The target is a TfoX N-terminal domain-containing protein from Pseudomonadota.

Target sequence: MAFDEGLAERLRDEFRERHDIAEKRMFGGLAFMLHGHMCVGIVDDTLVVRVGAERYEEALRRAHARPMDFTGRPLTGFVMVAPPGFESDADLSRWVSRALRFNASLPPK

Starting binder: SEEEKRRAAEEIVSLFKDFVRRTGLKPDVEELEAMLREALKVLTLEDLEGVVRGLKRARALGDKKLFILVFWAVLARGWAKQ

In silico complex, binder last:
């Protein structure tokens, strides 16, 4: 298993009042899907947040946030956040809110 | 070219199978192949070569996290097209 189970529990707590979140294990990580779209995910200790193109640059300016650029060019709309960036529950909630805001802009699948 | 893309995709599958063998993660080769089939429709040869380079680098560093994140970057490109 290649994701932090403690972080997974914290995300489950963030979604505790929702009934439209599905968890999907993928390639050793864990994705939280909302209406068929990736919302947030976990790979090892890293939070992966889909914020969308519109708010991408703002999200990248947050402390401990960085782009997914492993293949030579960054993937617009997806931000990786290191553990200090979601250490407090308040910080984690703000990242989840960014993801939920973007998801609300997508047509349901 | 399509042959070059196919060769890159075959290398990605090979690197993934090697990773699964070494880490004990449960293999999902069918899902990987399906993901690559869809990705080949939208990814350039340069993109696929970048994936191969990323996987090889992660393997050389022994960095399991980076290895997985490279696959998530491929998945994310598919998500972004939907």
């Amino acid at each position: 298993m290649a994701f932090d189970e403690g972080l997974a529990e914290r995300l489950r707590d963030e979604f505790r009042e929702r009934h439209d979140i599905a968890e999907k294990r993928m390639f050793g990580g864990l994705a939280f899907m909302l209406h068929g779209h990736m919302c947030v995910g976990i790979v090892d200790d890293t939070l992966v947040v889909r914020v969308g193109a519109e708010r991408y640059e703002e999200a990248l300016r947050r402390a401990h946030a960085r782009p997914m650029d492993f293949t030579g060019r960054p993937l617009t709309g997806f931000v990786m956040v290191a553990p200090p960036g979601f250490e407090s529950d308040a910080d984690l909630s703000r990242w989840v809110s960014r993801a939920l805001r973007f998801n609300a802009s997508l047509p349901p699948k | 070219s399509e042959e070059e893309k196919r060769r890159a995709a075959e290398e990605i599958v090979s690197l993934f199978k090697d990773f699964v063998r070494r880490t004990g993660l449960k293999p999902d080769v069918e899902e990987l192949e399906a993901m690559l089939r869809e990705a080949l429709k939208v990814l350039t040869l340069e993109d696929l070569e970048g994936v191969v380079r990323g996987l090889k680098r992660a393997r050389a560093l022994g960095d399991k996290k980076l290895f997985i994140l490279v696959f998530w970057a491929v998945l994310a490109r598919g998500w972004a097209k939907q």

All structures and outcomes here are computed predictions, and none has been tested by experiment.

## Candidate 1

Problem: What does R77->Y, in helix 4 of the starting binder, do?

Solution: Computed binding stays about the same. Arginine lies against target L75 and hydrogen-bonds to the backbone of target R73, close to that residue's positive charge. Tyrosine keeps the L75 contact, removes the charge pairing and bonds to target T71 instead, apparently an even trade. The starting binder remains the parent, the design on which the next change is made.

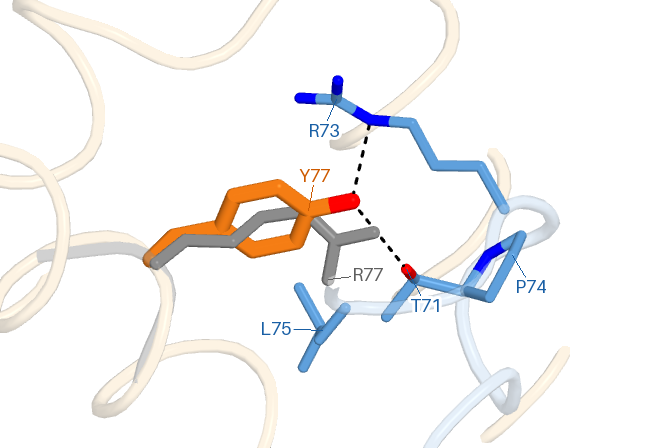
R77->Y, with the old side chain in gray, the new one in orange and target T71, R73, P74 and L75 in blue. Throughout, dashed lines are the polar contacts of just the one model drawn; the discussion ignores those that don't recur across predictions.

## Candidate 2

Problem: How does the binder respond to L32->N in helix 2?

Solution: Predicted affinity increases greatly. Leucine only rests against target F27, whereas asparagine also hydrogen-bonds to the backbone of this loop residue. Nearby, binder L36 gains contact with F27, and binder M35 shifts from F27 to target K24 and M26. The small amide probably helps position helix 2 through a bond that leucine's side chain cannot make. This candidate becomes the parent.

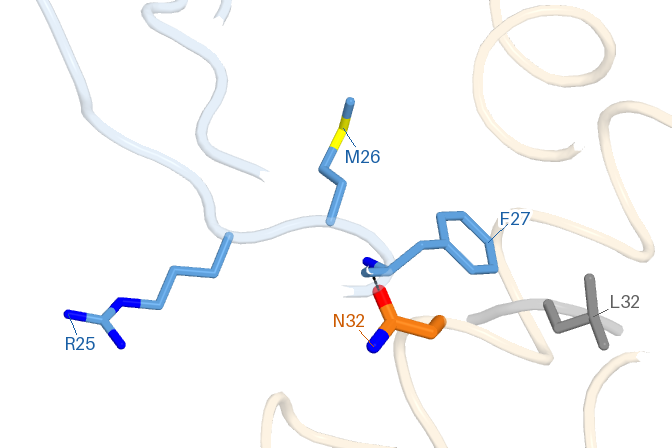
L32->N beside target R25, M26 and F27, with the old binder overlaid on the new pose.

## Candidate 3

Problem: What follows from pairing F71->L with A76->L in helix 4?

Solution: The candidate is predicted to bind more tightly. Position 71 touches target F27 with either side chain. At 76, alanine meets target L75 and F78, and leucine extends to target M38 and M68 as well. Binder W79 exchanges target F78 for M33. Better filling of this hydrophobic patch is a plausible cause, though neither change is tested alone. Both pass into the new parent.

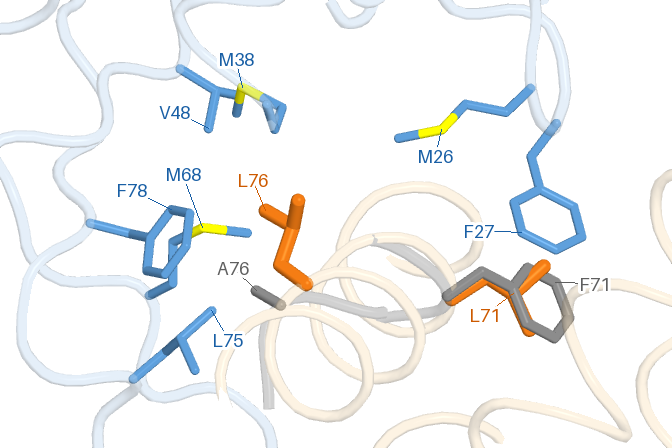
F71->L and A76->L among target F27, M38, M68, L75 and F78.

## Candidate 4

Problem: How do K65->P and L76->K, both in helix 4, fare?

Solution: Computed binding goes down sharply. Proline still touches target D44 but loses the lysine's salt bridge to target D45 and hydrogen bond to T46. The new lysine at 76 loses target M68 and puts a charge among target M38, L75 and F78. Burying that charge is probably costly, and proline may disturb the helix, but the effects cannot be separated. The parent is kept.

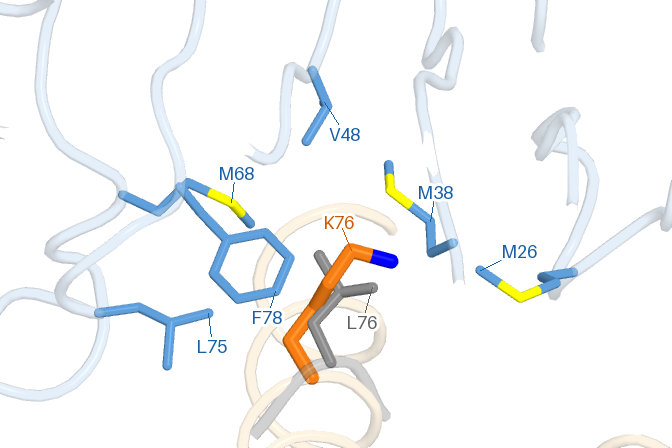
L76->K among target M38, M68, L75 and F78.

## Candidate 5

Problem: What happens with N32->F in helix 2?

Solution: Predicted affinity decreases, and the change is dropped. Phenylalanine contacts target F27 but cannot supply the asparagine's bond to its backbone, and binder M35 loses target M26. With both leucine and phenylalanine ranking below asparagine, the hydrogen bond seems to matter more here than hydrophobic bulk.

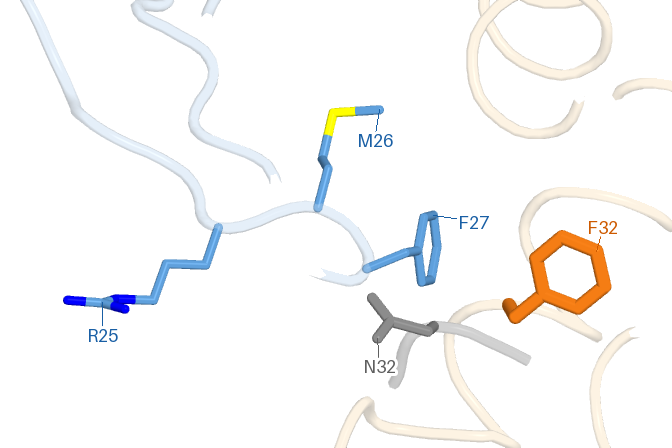
N32->F next to target R25, M26 and F27.

## Candidate 6

Problem: What is the effect of A73->T in helix 4?

Solution: The calculation has no clear preference, so the parent stands. Alanine only grazes target M68 and L75. Threonine sits more firmly against L75, but the added contact appears to be worth little.

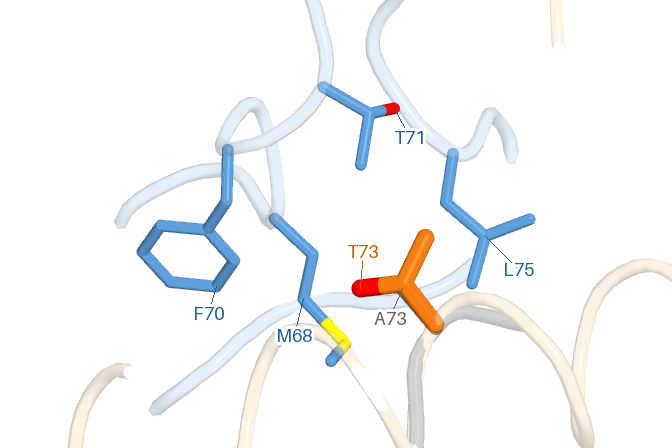
A73->T near target M68, F70, T71 and L75.

## Candidate 7

Problem: Where does L25->F, in the loop after helix 1, leave the binder?

Solution: Predicted affinity is essentially unchanged. Leucine touches target M1 and F27, while phenylalanine touches F27 and G28. The ring seems to move the contact along without improving it, and the parent keeps leucine.

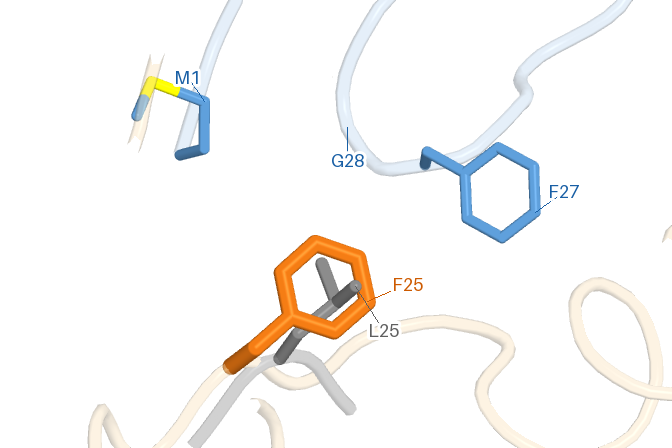
L25->F beside target M1, F27 and G28.

## Candidate 8

Problem: How does K65->R in helix 4 compare with the parent?

Solution: Computed binding holds level, and lysine stays. Arginine reproduces the contact with target D44, the salt bridge to D45 and the hydrogen bond to T46, while coming near the positive charge of target R66. Either basic side chain appears to suit this acidic loop.

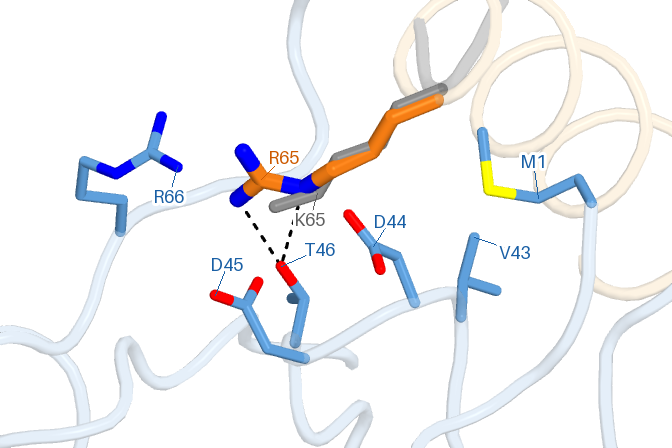
K65->R with target D44, D45, T46 and R66.

## Candidate 9

Problem: What comes of combining L69->I and L71->K in helix 4?

Solution: The pair is strongly disfavored by the calculation and is discarded. Isoleucine keeps target F70 and M80 but loses V43. Lysine lies against target F27, as leucine did. Binder F19 and V20 now reach F27, while binder N32 loses both its contact and its hydrogen bond there. A charge beside the ring may unsettle the hold on this loop, though neither change is isolated.

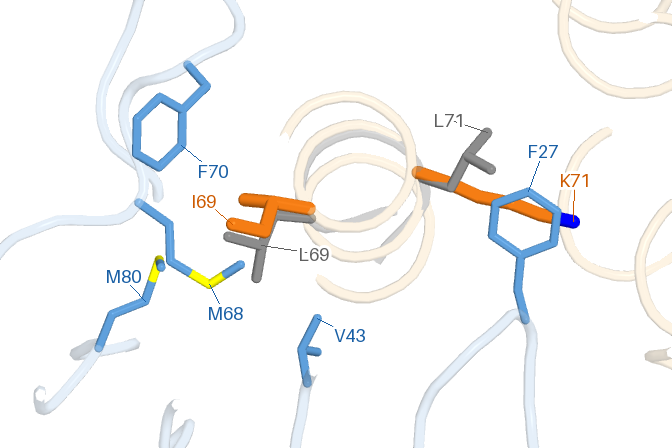
L69->I and L71->K with target F27, V43, F70 and M80.

## Candidate 10

Problem: What do V51->A in helix 3 and W72->F in helix 4 do together?

Solution: Predicted affinity hardly moves, and the parent is retained. Alanine nearly loses the valine's contact with target T71. Phenylalanine keeps target M26, G29 and V43, but gives up the tryptophan's bond to the M26 backbone and its reach to target F27, L30, A31, G41 and V48. The contacts do not explain why this costs so little.

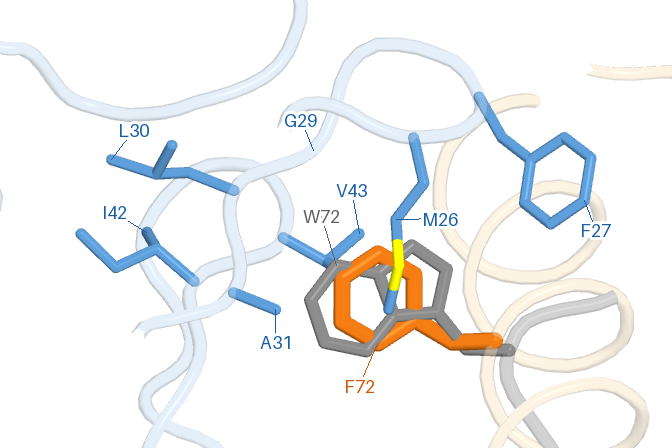
W72->F against target M26, G29, L30, A31 and V43.

## Candidate 11

Problem: How does the calculation treat D47->E in helix 3 with L69->S in helix 4?

Solution: It rates the candidate about equal to the parent, which stays. Glutamate loses the aspartate's salt bridge to target R73. Serine retains target F70 but lacks the leucine's contacts with V43 and M80. These interactions seem dispensable, at least in this combination.

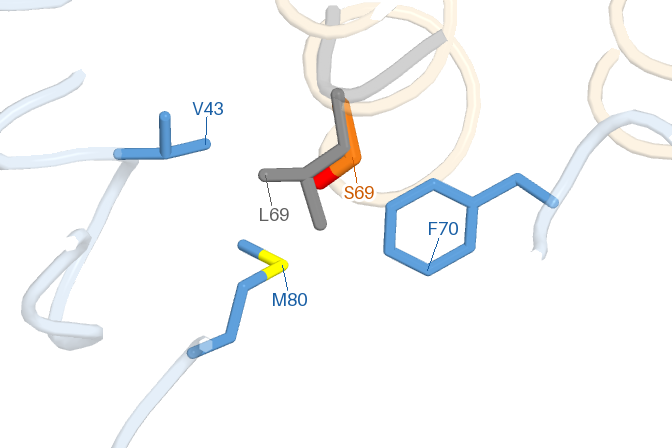
L69->S near target V43, F70 and M80.

## Candidate 12

Problem: What results from K65->Y in helix 4?

Solution: The candidate is predicted to bind about as tightly as the parent and is set aside. Tyrosine loses the polar links to target D45 and T46 and lies against target A2, V43 and D44. The new packing may compensate, suggesting that a positive charge is optional here.

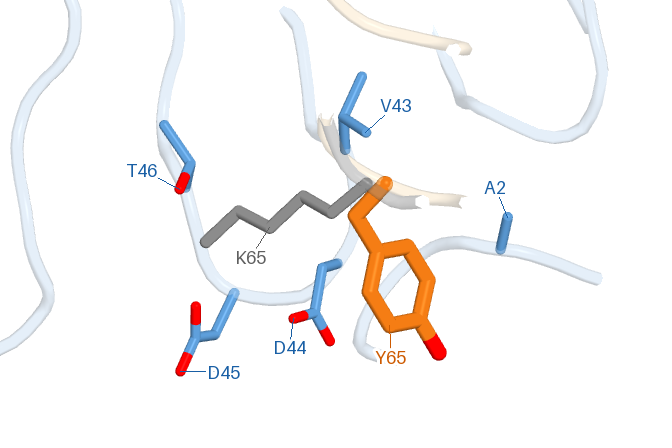
K65->Y among target A2, V43, D44, D45 and T46.

## Candidate 13

Problem: How does L25->Y fare in the loop after helix 1?

Solution: Computed binding is much the same, so leucine remains. Tyrosine gives up target M1, keeps F27 and adds hydrogen bonding to the backbone of F27 and G28. At a loop position, such bonds may do little more than replace those to water.

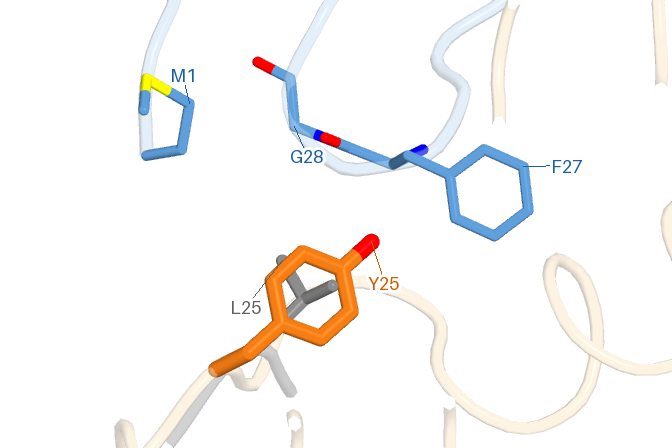
L25->Y alongside target M1, F27 and G28.

## Candidate 14

Problem: What does A80->R do in helix 4?

Solution: It is expected to leave affinity about where it is, and is not kept. Alanine is just within reach of target R50 and F78. Arginine bonds to the backbone of target T76 but approaches the positive target R73, so attraction and repulsion may cancel.

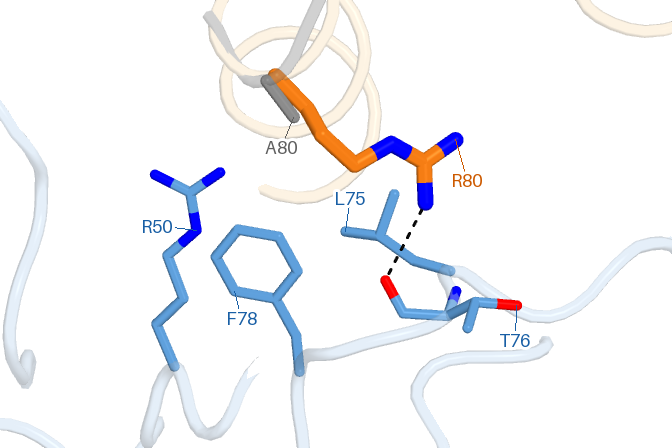
A80->R near target R50, L75, T76 and F78.

## Candidate 15

Problem: What is the outcome of A73->Q in helix 4?

Solution: Predicted affinity stays level, and the parent is unchanged. Where alanine makes only glancing contact, glutamine lies against target M68, F70 and L75. It also hydrogen-bonds to target T71 and the backbone of M68, F70 and R73. The cost of stripping water from these groups may offset the gain.

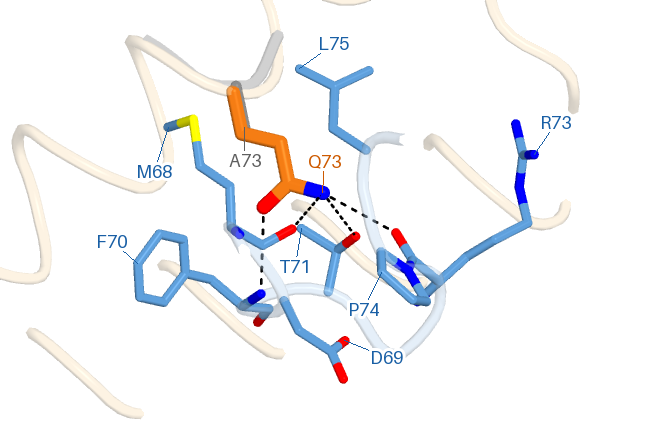
A73->Q with target M68, F70, T71, R73 and L75.

## Candidate 16

Problem: What happens when helix 4 carries both A73->Y and R77->Y?

Solution: The pair is neither favored nor disfavored by the calculation, so the parent stands. Binder Y73 reaches beyond alanine to cover target M68, F70, T71 and L75, bonding to T71 and the R73 backbone. Binder Y77 keeps target L75 but loses the arginine's bond to that backbone, and binder L76 loses target L75. Gains and losses appear to balance.

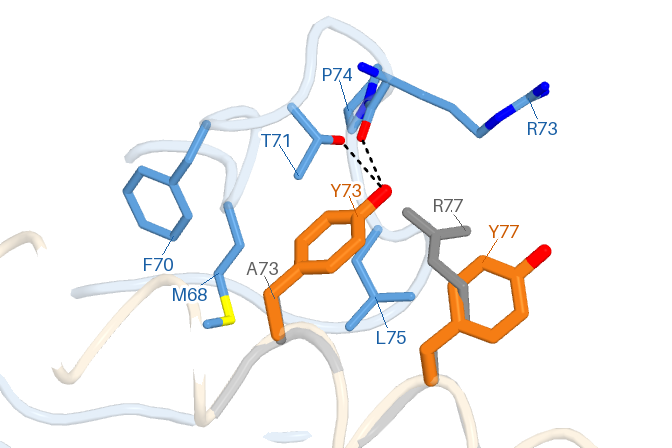
A73->Y and R77->Y beside target M68, F70, T71, R73 and L75.

## Candidate 17

Problem: How do P27->V, in the loop after helix 1, and L75->Q in helix 4 affect the binder?

Solution: Computed binding goes up. Proline has no lasting contact with the target, whereas valine meets target F27. Glutamine lies against target M26 and F27, as leucine did, and binder L25 moves from F27 to target G28. The valine's nonpolar contact or a change in loop shape may help, but the credit belongs to the pair. This candidate becomes the parent.

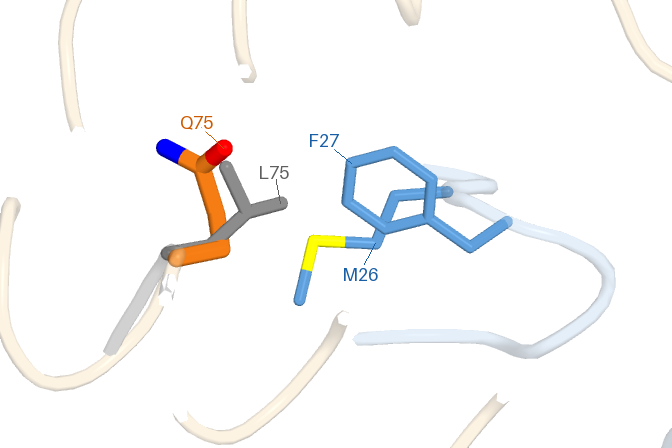
L75->Q against target M26 and F27.

## Candidate 18

Problem: What follows from the loop change L25->V together with N32->F in helix 2?

Solution: The candidate is predicted to bind more weakly and is dropped. Valine loses target G28 and only brushes M1. Phenylalanine touches target F27 without the backbone bond, and binder M35 leaves target K24 and M26 for F27. This agrees with candidate 5, although valine may share in the loss.

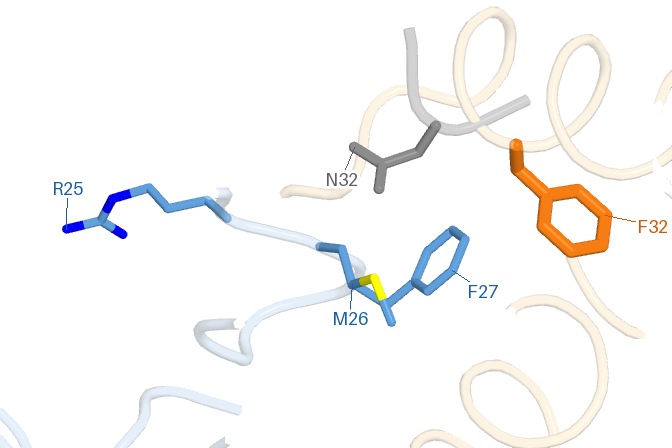
N32->F by target R25, M26 and F27.

## Candidate 19

Problem: What is the effect of V51->T in helix 3 with A73->D in helix 4?

Solution: Predicted affinity shows no clear shift, and the parent is kept. Threonine loosens the valine's contact with target T71. Aspartate, unlike alanine, settles against target F70 and T71 and bonds to the F70 backbone. Elsewhere, binder K65 gains a salt bridge to target D44 while binder E31 loses its own to target K24, so the exchanges may cancel.

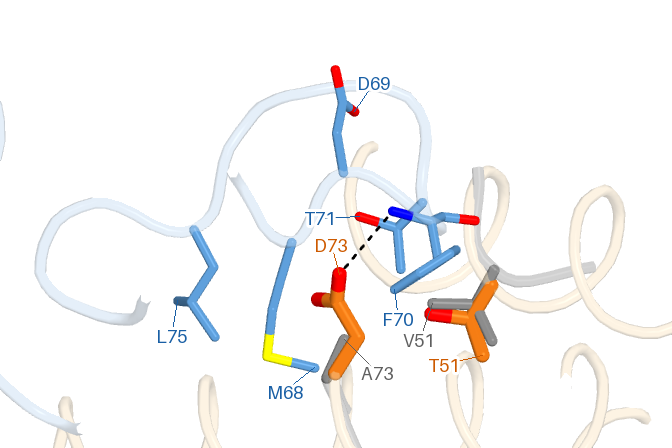
V51->T and A73->D near target M68, F70, T71 and L75.

## What the target wants

Candidate 17 is the best design overall. It carries P27->V, L32->N, F71->L, L75->Q and A76->L, and is predicted to bind far more tightly than the starting binder.

Final binder: SEEEKRRAAEEIVSLFKDFVRRTGLKVDVEENEAMLREALKVLTLEDLEGVVRGLKRARALGDKKLFILVLWAVQLRGWAKQ

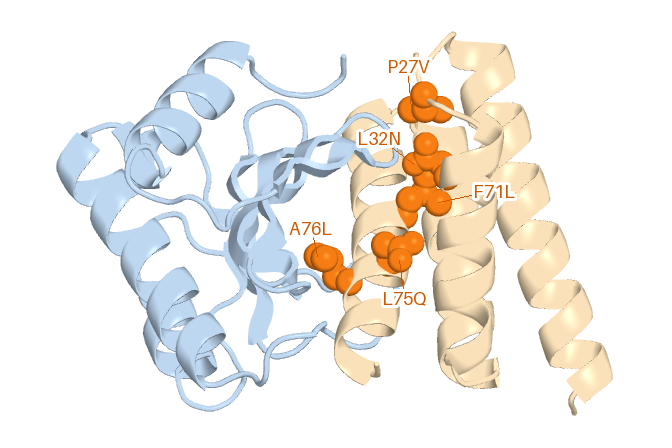
The final complex, with the target in pale blue, the binder in pale orange and the side chains that differ from the start as orange spheres.

The predictions favor a binder that surrounds target F27 with mostly nonpolar side chains, here F16, V27, L36, I68 and L71, and bonds to its backbone through asparagine at binder position 32. That asparagine is the only change favored on its own. Binder V27 and Q75 are favored as a pair, as are L71 and L76.

Helix 4 supplies most of the remaining interface. The favored designs place leucine at binder position 76, against target M38, M68, L75 and F78. They keep an aromatic ring at 72, against target M26, G29 and V43, where phenylalanine also appears tolerated. Binder position 65 accepts lysine, arginine or tyrosine, and added hydrogen bonds from binder positions 25, 73 and 80 bring no predicted gain.

The calculation argues against leucine or phenylalanine at binder position 32. It most strongly disfavors K65->P with L76->K, and L69->I with L71->K. Both pairs set a lysine against hydrophobic target residues, which suggests keeping binder positions 71 and 76 nonpolar.